Reading an antibody interface with LSm6, mutation by mutation

A phenylalanine on a strand stands out in this site on the U6 snRNA-associated Sm-like protein LSm6, touched by both chains of the starting antibody Fv. Every structure and binding outcome here comes from prediction, and none from measurement.

Target sequence: MSLRKQTPSDFLKQIIGRPVVVKLNSGVDYRGVLACLDGYMNIALEQTEEYVNGQLKNKYGDAFIRGNNVLYISTQKRRL

Starting antibody: VH: QITLKESGPTLVKPTQTLTLTCTFSGFSLSTDEGVVSWIRQPPGKALEWLASIFGSDKKYYNPSLKSRLTVTKDTSKNQVVLTMTNMDPVDTATYYCARLGNGSDAYWGQGTLVTVSS VL: DIQMTQSPSSLSTSVGDRVTITCRASQDVNNFLAWYQQKPGKAPKLLIYDATSLQSGVASRFSGSGSGTDFTFTISSLQPEDVATYFCQQLKSIPFTFGQGTKLEIK

Predicted starting complex, target first:
């Protein structure tokens, strides 16, 4: 919890370019390709989709999410 | 203390290219300590976001102005540079650079007025 | 683009009065909404972030409420130093658009 508001961990740098889920404190999920981030968890995503309660609400191209709203980032493990 | 300061010409002729430099201290883009943005305000009008740049060099532009804007950084000098082509009198504005951290860290430069006239 | 509509465009009231300014987004912006104060010849100063959170060092008479499309900024008891123009900004999606502003004056 405390580290996600400081600098990116080596793990987060290793997942740049991969599909991720960014969970916001509000419960909203953003899914997209992680383009970059900073040590305050300001996050740039590409091919971004917004989900609320599991339901797709919006699609964006490029988006950036303010770090103070980020609860966590995880990789997307989708099997087709 | 985090500070930012805009520098560059105050008078530009129509069709010329504007180049503004934001020099900052108290944080570093090389260590991913925030995002630097450019915002302008025409006299008596609303603020308009122009561009943002991350320490990773990822850049985002206002779509309405994207063809005219370029933002770059020099992390060794703690500088971000905005270039705006084909200036027009409607582009007369005060130009600000700002650092946008998390919601508790937002710092603005004092701004520089750029006048575009013959 | 997400349009931000502020009302009123100007407001004149007395020291000690409660001030209410509204901002409406053309689309749902969740809580990605900031409020700024701007005094003549100065850069904007962030007062409220995430719609409701008070920026560090900002007086407690300032507050924000709302989510989604309808947002309210409040000064609980107007002080002489609060004469300024106030702006909202949505921070959900590019371009990050601002309201036109509300000029606050004292009678």
């Amino acid at each position: 919890m405390s580290l996600r508001k400081q600098t990116p961990s080596d793990f987060l740098k290793q997942i740049i370019g991969r599909p991720v889920v960014v969970k916001l404190n509000s419960g909203v999920d953003y899914r997209g390709v992680l383009a970059c981030l900073d040590g305050y968890m300001n996050i740039a995503l590409e091919q971004t989709e917004e989900y609320v309660n599991g339901q797709l609400k919006n699609k964006y191209g490029d988006a950036f999410i303010r770090g103070n709203n980020v609860l966590y980032i995880s990789t997307q493990k989708r099997r087709l | 203390q985090i500070t930012l300061k805009e520098s560059g010409p105050t008078l530009v002729k129509p069709t010329q290219t504007l180049t503004l430099t934001c020099t900052f201290s108290g944080f570093s883009l090389s260590t991913d300590e925030g995002v630097v943005s450019w915002i302008r305000q025409p006299p008596g009008k609303a603020l308009e976001w122009l561009a943002s740049i991350f320490g990773s060099d990822k850049k985002y532009y206002n779509p309405s102005l994207k063809s005219r804007l370029t933002v770059t950084k020099d992390t060794s000098k703690n500088q971000v540079v905005l270039t705006m082509t084909n200036m027009d009198p409607v582009d007369t504005a005060t130009y600000y650079c700002a650092r946008l951290g998390n919601g508790s860290d937002a710092y603005w430069g004092q701004g520089t007025l750029v006048t575009v006239s013959s | 683009d997400i349009q931000m509509t502020q009302s009123p465009s100007s407001l004149s009231t007395s020291v000690g009065d409660r001030v209410t300014i509204t901002c409406r987004a053309s689309q749902d912006v969740n809580n990605f909404l900031a409020w700024y104060q701007q005094k003549p010849g100065k850069a904007p100063k962030l007062l409220i972030y995430d719609a409701t959170s008070l920026q560090s060092g900002v007086a407690s008479r300032f507050s924000g409420s709302g989510s989604g499309t309808d947002f309210t900024f409040t000064i609980s008891s107007l002080q002489p130093e609060d004469v300024a123009t106030y702006f909202c900004q949505q921070l959900k999606s590019i371009p990050f658009t601002f309201g036109q502003g509300t000029k606050l004056e004292i009678k």

That phenylalanine is target F64. Numbering is sequential along each chain, not by an antibody scheme. Each round mutates the running best, initially the starting antibody.

Problem 1. Heavy-chain L100 rests against target R66. Is L100I tolerated without loss of affinity?

Solution. Yes, predicted affinity is about unchanged. The isoleucine touches target F64 instead, and heavy-chain D32 leaves target D38, apparently an even trade. The mutation is not kept.

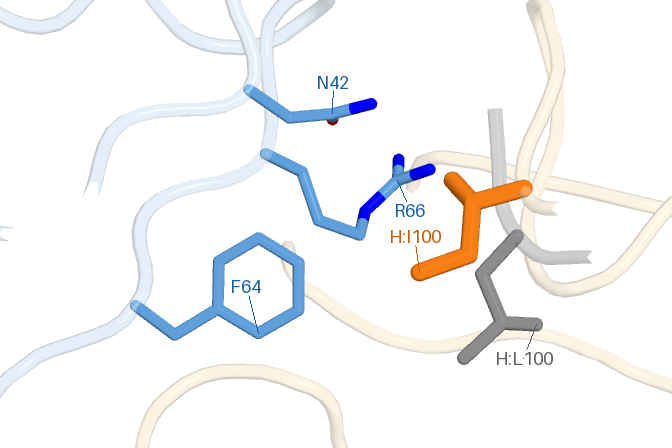
Heavy-chain L100I near target N42, F64 and R66, with the old side chain gray, the new one orange and target residues blue. In every panel, a dashed line is a polar contact in that particular model; a bond that most other predictions lack is treated as absent in the text.

Problem 2. Heavy-chain D32 touches target D38 and G39, and heavy-chain Y60 touches target A44, D62 and F64. Light-chain F32 meets target L24 and N69, while light-chain K92 bonds to target E50 and Y60. What do heavy-chain D32E and Y60G with light-chain F32V and K92Q do to binding?

Solution. They weaken predicted binding and are dropped. No reliable pose emerges, though removing two aromatic rings and a salt-bridging charge is a plausible cause.

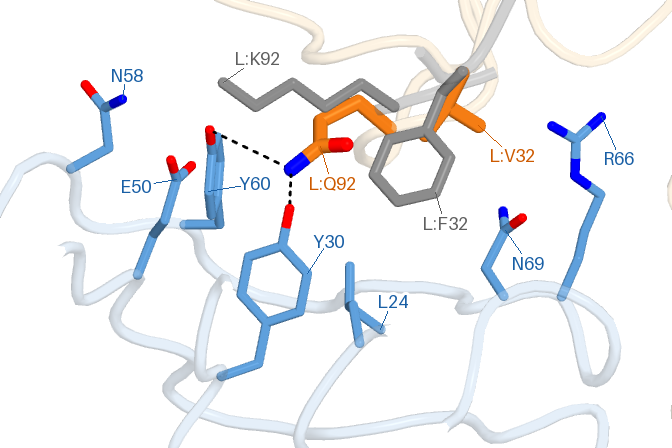
Light-chain K92Q and F32V with target L24, E50, Y60 and N69.

Problem 3. Heavy-chain N102 only grazes target Y40, N42 and N68. Does N102I make the antibody bind better?

Solution. Yes, computed binding goes up, making this the running best. The isoleucine lies against target Y40, heavy-chain V35 reaches target D38, and heavy-chain Y60 hydrogen-bonds to target E46. The gain may come from covering the tyrosine ring or from those shifts elsewhere.

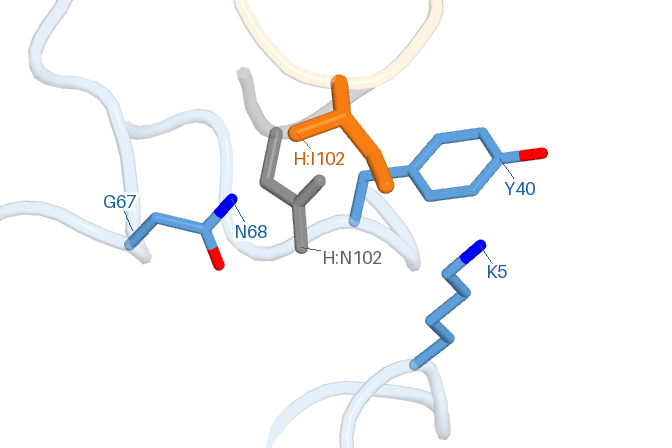
Heavy-chain N102I with target Y40 and N68.

Problem 4. Heavy-chain V35 touches target D38, the backbone of heavy-chain G101 bonds to target N42, and heavy-chain Y107 brushes target Y40. Would V35N, G101L and Y107M make a stronger or a weaker candidate?

Solution. Weaker, the prediction suggests, so the running best stands. Contact fades at heavy-chain positions 35 and 107, and heavy-chain Y60 loses target E46. These losses may outweigh new bonds to target R66 from the heavy-chain L101 backbone and light-chain D50.

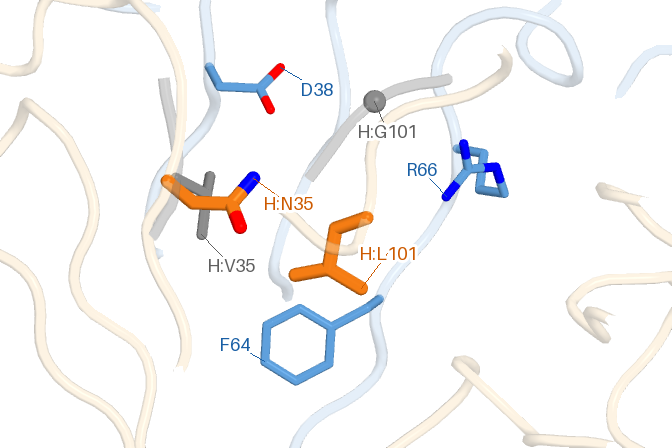
Heavy-chain G101L and V35N with target D38, F64 and R66, the old binder laid onto the new pose.

Problem 5. Heavy-chain K58 touches target C36 and forms a salt bridge with target E46, while heavy-chain Y107 skims target Y40. Light-chain L91 and F96 contact target R66 and F64, respectively. What is the expected effect of heavy-chain K58H and Y107S with light-chain L91D and F96L?

Solution. They are expected to diminish binding greatly and are discarded. The complex cannot be modelled with confidence. Losing the lysine's charge and the ring beside target F64 could both contribute.

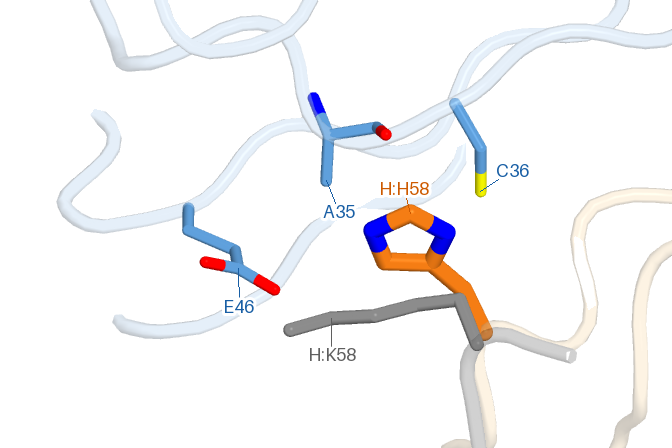
Heavy-chain K58H with target A35, C36 and E46.

Problem 6. Light-chain D50 currently has only faint contact with target R66, N68 and N69. Would D50Q make binding worse or better?

Solution. Far worse, by prediction, so the aspartate stays. There is no dependable pose, and the faint contacts do not explain so large a drop. A short, negative side chain may matter beside target R66.

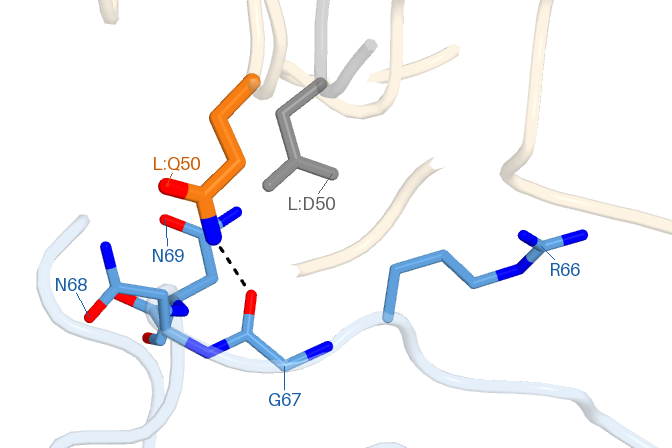
Light-chain D50Q with target R66, N68 and N69.

Problem 7. Heavy-chain L100 and I102 touch target N42 and Y40, respectively, and light-chain I94 touches target D62 and F64. Are heavy-chain L100I and I102N with light-chain I94F tolerated without loss of affinity?

Solution. Yes, and predicted affinity even improves, so all three are carried forward. Light-chain F94 keeps a backbone bond to target D62 and spreads over target D62, A63 and F64. Heavy-chain I100 meets target F64, and the restored asparagine touches target Y40. Broader coverage of the strand may help, but no mutation is isolated here.

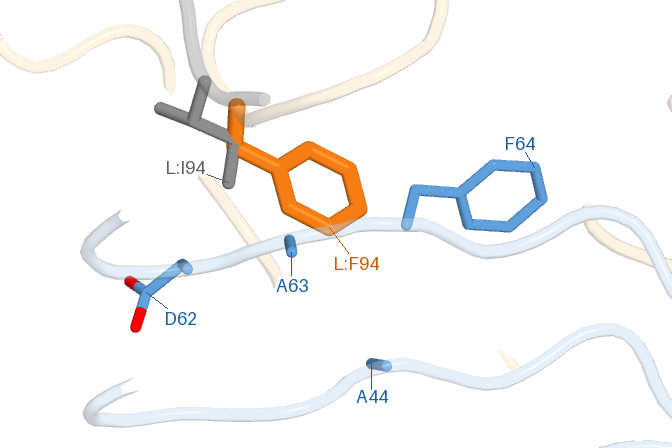
Light-chain I94F with target D62, A63 and F64.

Problem 8. Heavy-chain F54 covers target C36, L37, A44 and F64. Heavy-chain R99 and G101 bond to target Y40 and N42, respectively, and light-chain K92 bonds to target Y30, E50, Y60 and F64. What do heavy-chain F54V, R99I and G101E with light-chain K92L do to binding?

Solution. They strengthen modelled binding and join the running best. Light-chain L92 lies against target Y30 and Y60, retaining the backbone bond to target F64. In the heavy chain, V54 keeps target C36 and F64, I99 has no lasting contact, and E101 touches target Y40. Leucine may suit the two tyrosine rings, but with several polar bonds gone, the contacts explain the gain poorly.

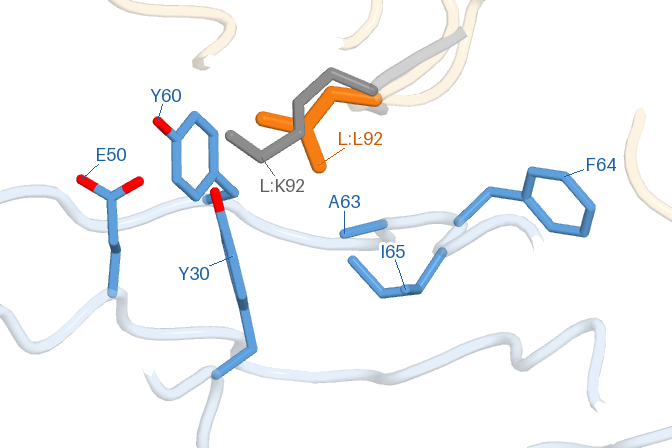
Light-chain K92L with target Y30, E50, Y60 and F64.

Problem 9. Heavy-chain V54 touches target C36 and F64. In the light chain, F32 covers target L24, Y30, I65 and N69, Y49 grazes target R66 and N68, and D50 bonds to target R66, N68 and N69. Does heavy-chain V54L with light-chain F32L, Y49E and D50E improve binding?

Solution. No, it is predicted to bind far worse and is set aside. Heavy-chain L54 loses target F64, light-chain L32 hardly reaches the target, and the salt bridge to target R66 moves to light-chain E49. The relocated bridge probably cannot offset the lost packing.

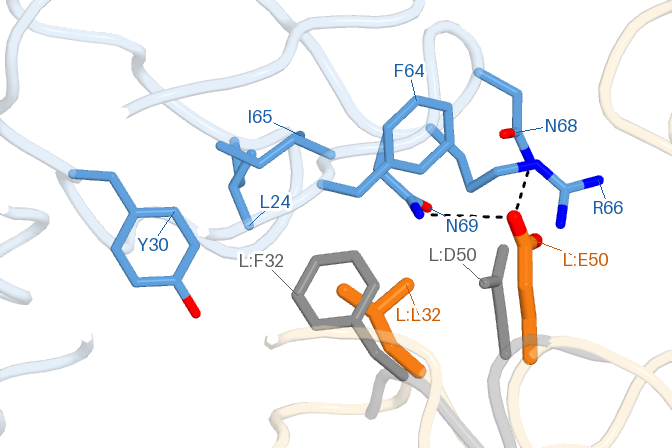
Light-chain F32L and D50E with target L24, R66, N68 and N69.

Problem 10. Heavy-chain G55 skims target L37 and D38. In the light chain, N31 brushes target N69, Y49 target R66 and N68, and S93 target Y60, D62 and A63. Would heavy-chain G55S with light-chain N31D, Y49V and S93A be a stronger or a weaker candidate?

Solution. Neither, as it seems equivalent in the prediction, and nothing is kept. The new residues touch the target lightly at most, suggesting that these positions are peripheral.

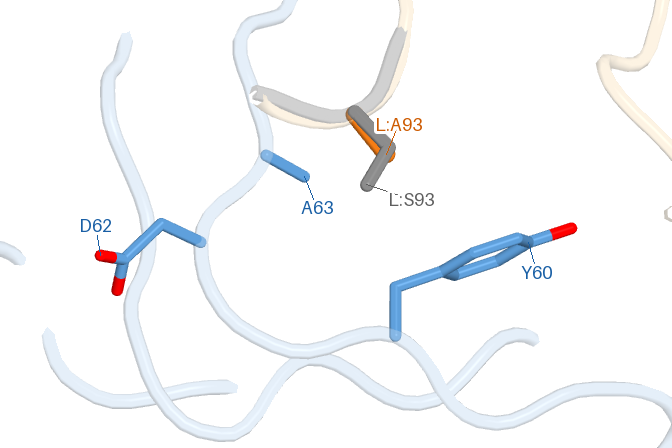
Light-chain S93A with target Y60, D62 and A63.

Problem 11. In the heavy chain, V54 touches target C36 and F64, I100 grazes target N42 and R66, and E101 touches target Y40. Light-chain S93 skims target Y60, D62 and A63. What should we expect from heavy-chain V54F, I100F and E101G with light-chain S93A?

Solution. They are expected to enhance binding and are all kept. Heavy-chain F54 adds target A44, and heavy-chain G101 regains its backbone bond to target N42. Heavy-chain F100 and light-chain A93 make little or no contact. Fuller packing may help, as may new bonds from heavy-chain E33 and G34 to target G39 and D38, but the credit belongs to the set.

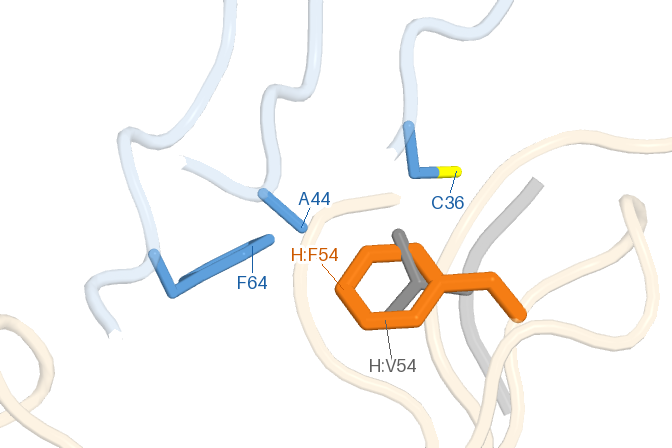
Heavy-chain V54F with target C36, A44 and F64.

Problem 12. Light-chain L91 sits against target F64. Would L91I make binding worse or better?

Solution. Neither, as modelled, and leucine stays. Isoleucine makes the same contact, presumably because it is similarly sized and equally nonpolar.

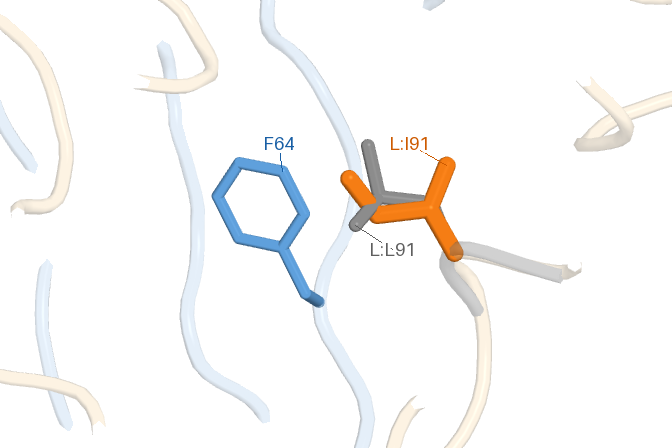
Light-chain L91I with target F64.

Problem 13. Light-chain F94 covers target D62, A63 and F64. Is F94N tolerated without loss of affinity?

Solution. No, predicted affinity falls, so phenylalanine stays. Asparagine preserves the backbone bond to target D62 but loses target A63 and F64. This position appears to need nonpolar bulk, which the earlier isoleucine also offers.

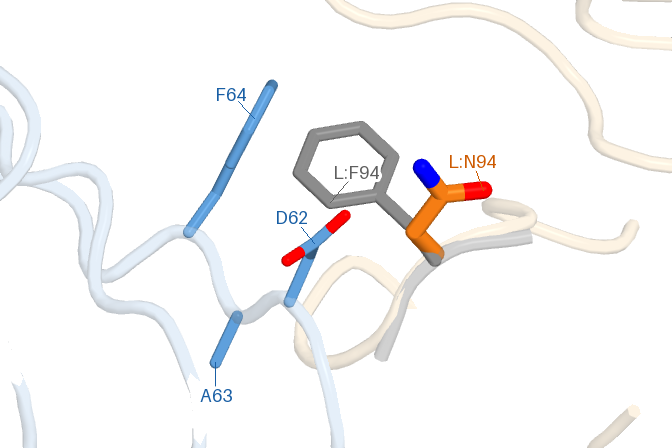
Light-chain F94N with target D62, A63 and F64.

Problem 14. Heavy-chain E33 lies along target D38, G39 and Y40, and heavy-chain G101 bonds to target N42. Light-chain L91 touches target F64, and light-chain L92 covers target Y30 and Y60. What do heavy-chain E33L and G101E with light-chain L91E and L92S do to binding?

Solution. They weaken computed binding and are dropped. Light-chain E91 and heavy-chain E101 bond to target R66, but light-chain S92 loses both tyrosines and heavy-chain L33 keeps only faint contact. The lost packing may outweigh the new bonds.

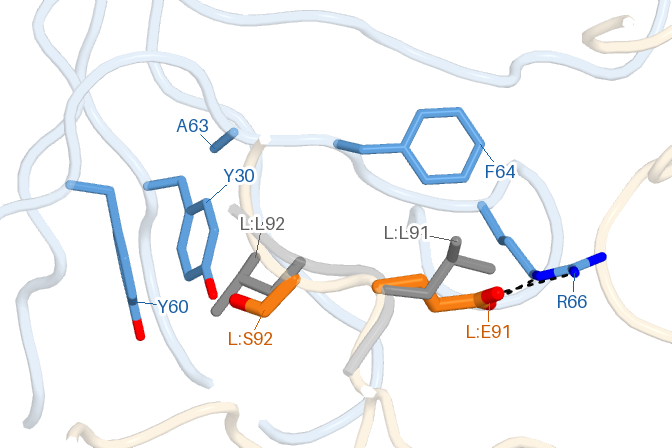
Light-chain L92S and L91E with target Y30, Y60, F64 and R66.

Problem 15. Heavy-chain V35 and light-chain L91 touch target F64, the heavy-chain G103 backbone bonds to target R66, and light-chain L92 covers target Y30 and Y60. Do heavy-chain V35W and G103Y with light-chain L91M and L92Y improve binding?

Solution. No, predicted binding is far worse, and the running best stands. Heavy-chain W35 adds target C36 and A44, heavy-chain Y103 adds target N68, and light-chain Y92 bonds to target Y30 and E50. Yet heavy-chain E33 and G34 lose contacts along target D38 to Y40, so the added bulk may disturb the fit.

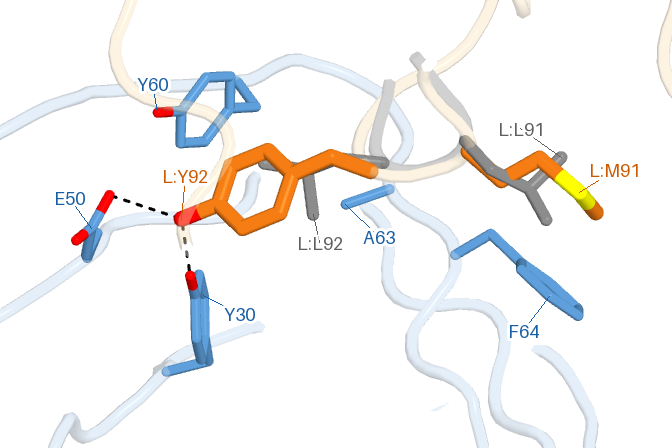
Light-chain L92Y and L91M with target Y30, E50, Y60 and F64.

Problem 16. Heavy-chain E33 touches target D38 to Y40, heavy-chain S56 brushes target C36, and light-chain L91 meets target F64. Would heavy-chain E33D and S56P with light-chain L91P be a stronger or a weaker candidate?

Solution. Neither, the prediction suggests, and none is kept. Heavy-chain D33 preserves the glutamate's contacts, while both prolines touch the target only lightly. Wider packing by heavy-chain F54 may balance lost bonds to target E46 and R66.

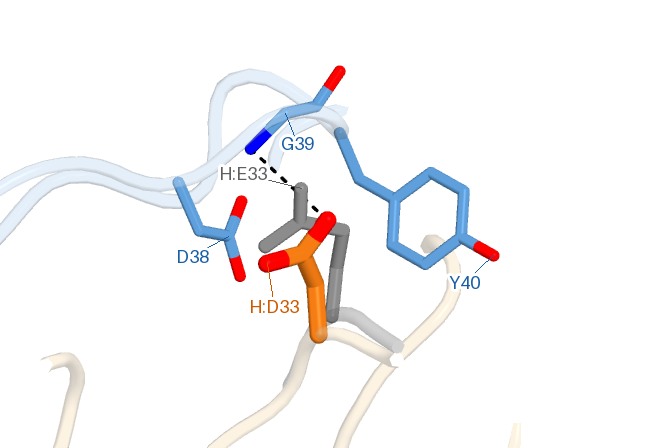
Heavy-chain E33D with target D38, G39 and Y40.

Problem 17. Heavy-chain E33 touches target D38 to Y40, and heavy-chain G101 bonds to target N42. Light-chain F32 covers target L24 and N69, and light-chain L91 meets target F64. What is the expected effect of heavy-chain E33D and G101E with light-chain F32Y and L91P?

Solution. They are expected to diminish binding and are dropped. Light-chain Y32 keeps the ring's contacts, but heavy-chain D33 and light-chain P91 hardly touch the target, and heavy-chain E101 trades target N42 for Y40. That trade also occurs in round 8's gain, so the cost probably depends on the combination.

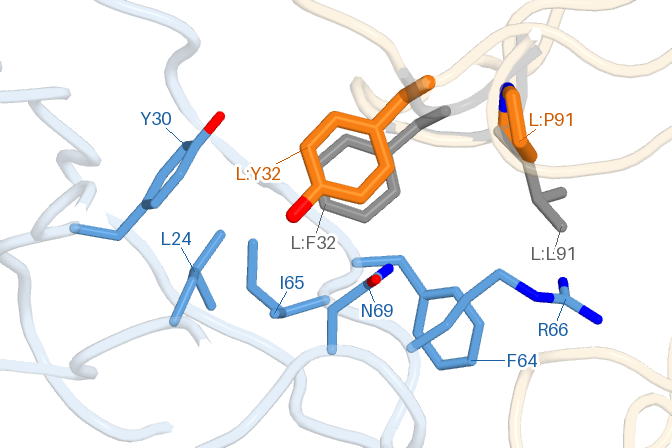
Light-chain F32Y and L91P with target L24, F64, R66 and N69.

The best design overall comes from round 11, with a confidently modelled interface and far better predicted binding than the start. It carries heavy-chain R99I and L100F and light-chain K92L, S93A and I94F.

Final sequence: VH: QITLKESGPTLVKPTQTLTLTCTFSGFSLSTDEGVVSWIRQPPGKALEWLASIFGSDKKYYNPSLKSRLTVTKDTSKNQVVLTMTNMDPVDTATYYCAIFGNGSDAYWGQGTLVTVSS VL: DIQMTQSPSSLSTSVGDRVTITCRASQDVNNFLAWYQQKPGKAPKLLIYDATSLQSGVASRFSGSGSGTDFTFTISSLQPEDVATYFCQQLLAFPFTFGQGTKLEIK

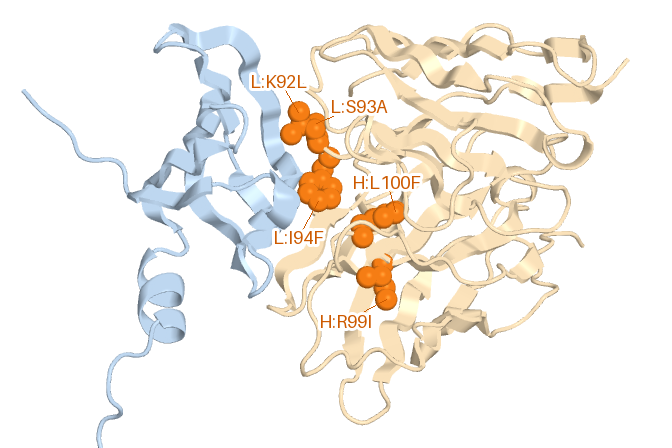
The whole final complex, target pale blue and binder pale orange, with side chains that differ from the start as orange spheres.

The predictions favor a nonpolar surround for target F64, built from phenylalanines at light-chain 94 and 96 and heavy-chain 54, with the clearest evidence at light-chain 94. They also favor aspartate at light-chain 50, beside target R66, N68 and N69. Grouped mutations lend weaker support to leucine at light-chain 92 against target Y30 and Y60, a ring at light-chain 32, heavy-chain K58 and Y60 near target E46, and backbone bonds from heavy-chain G101 and G103.

They argue against shrinking those aromatic side chains, putting a small polar residue at light-chain 94, replacing light-chain D50 or adding several bulky residues at once, even when the bulk makes new contacts.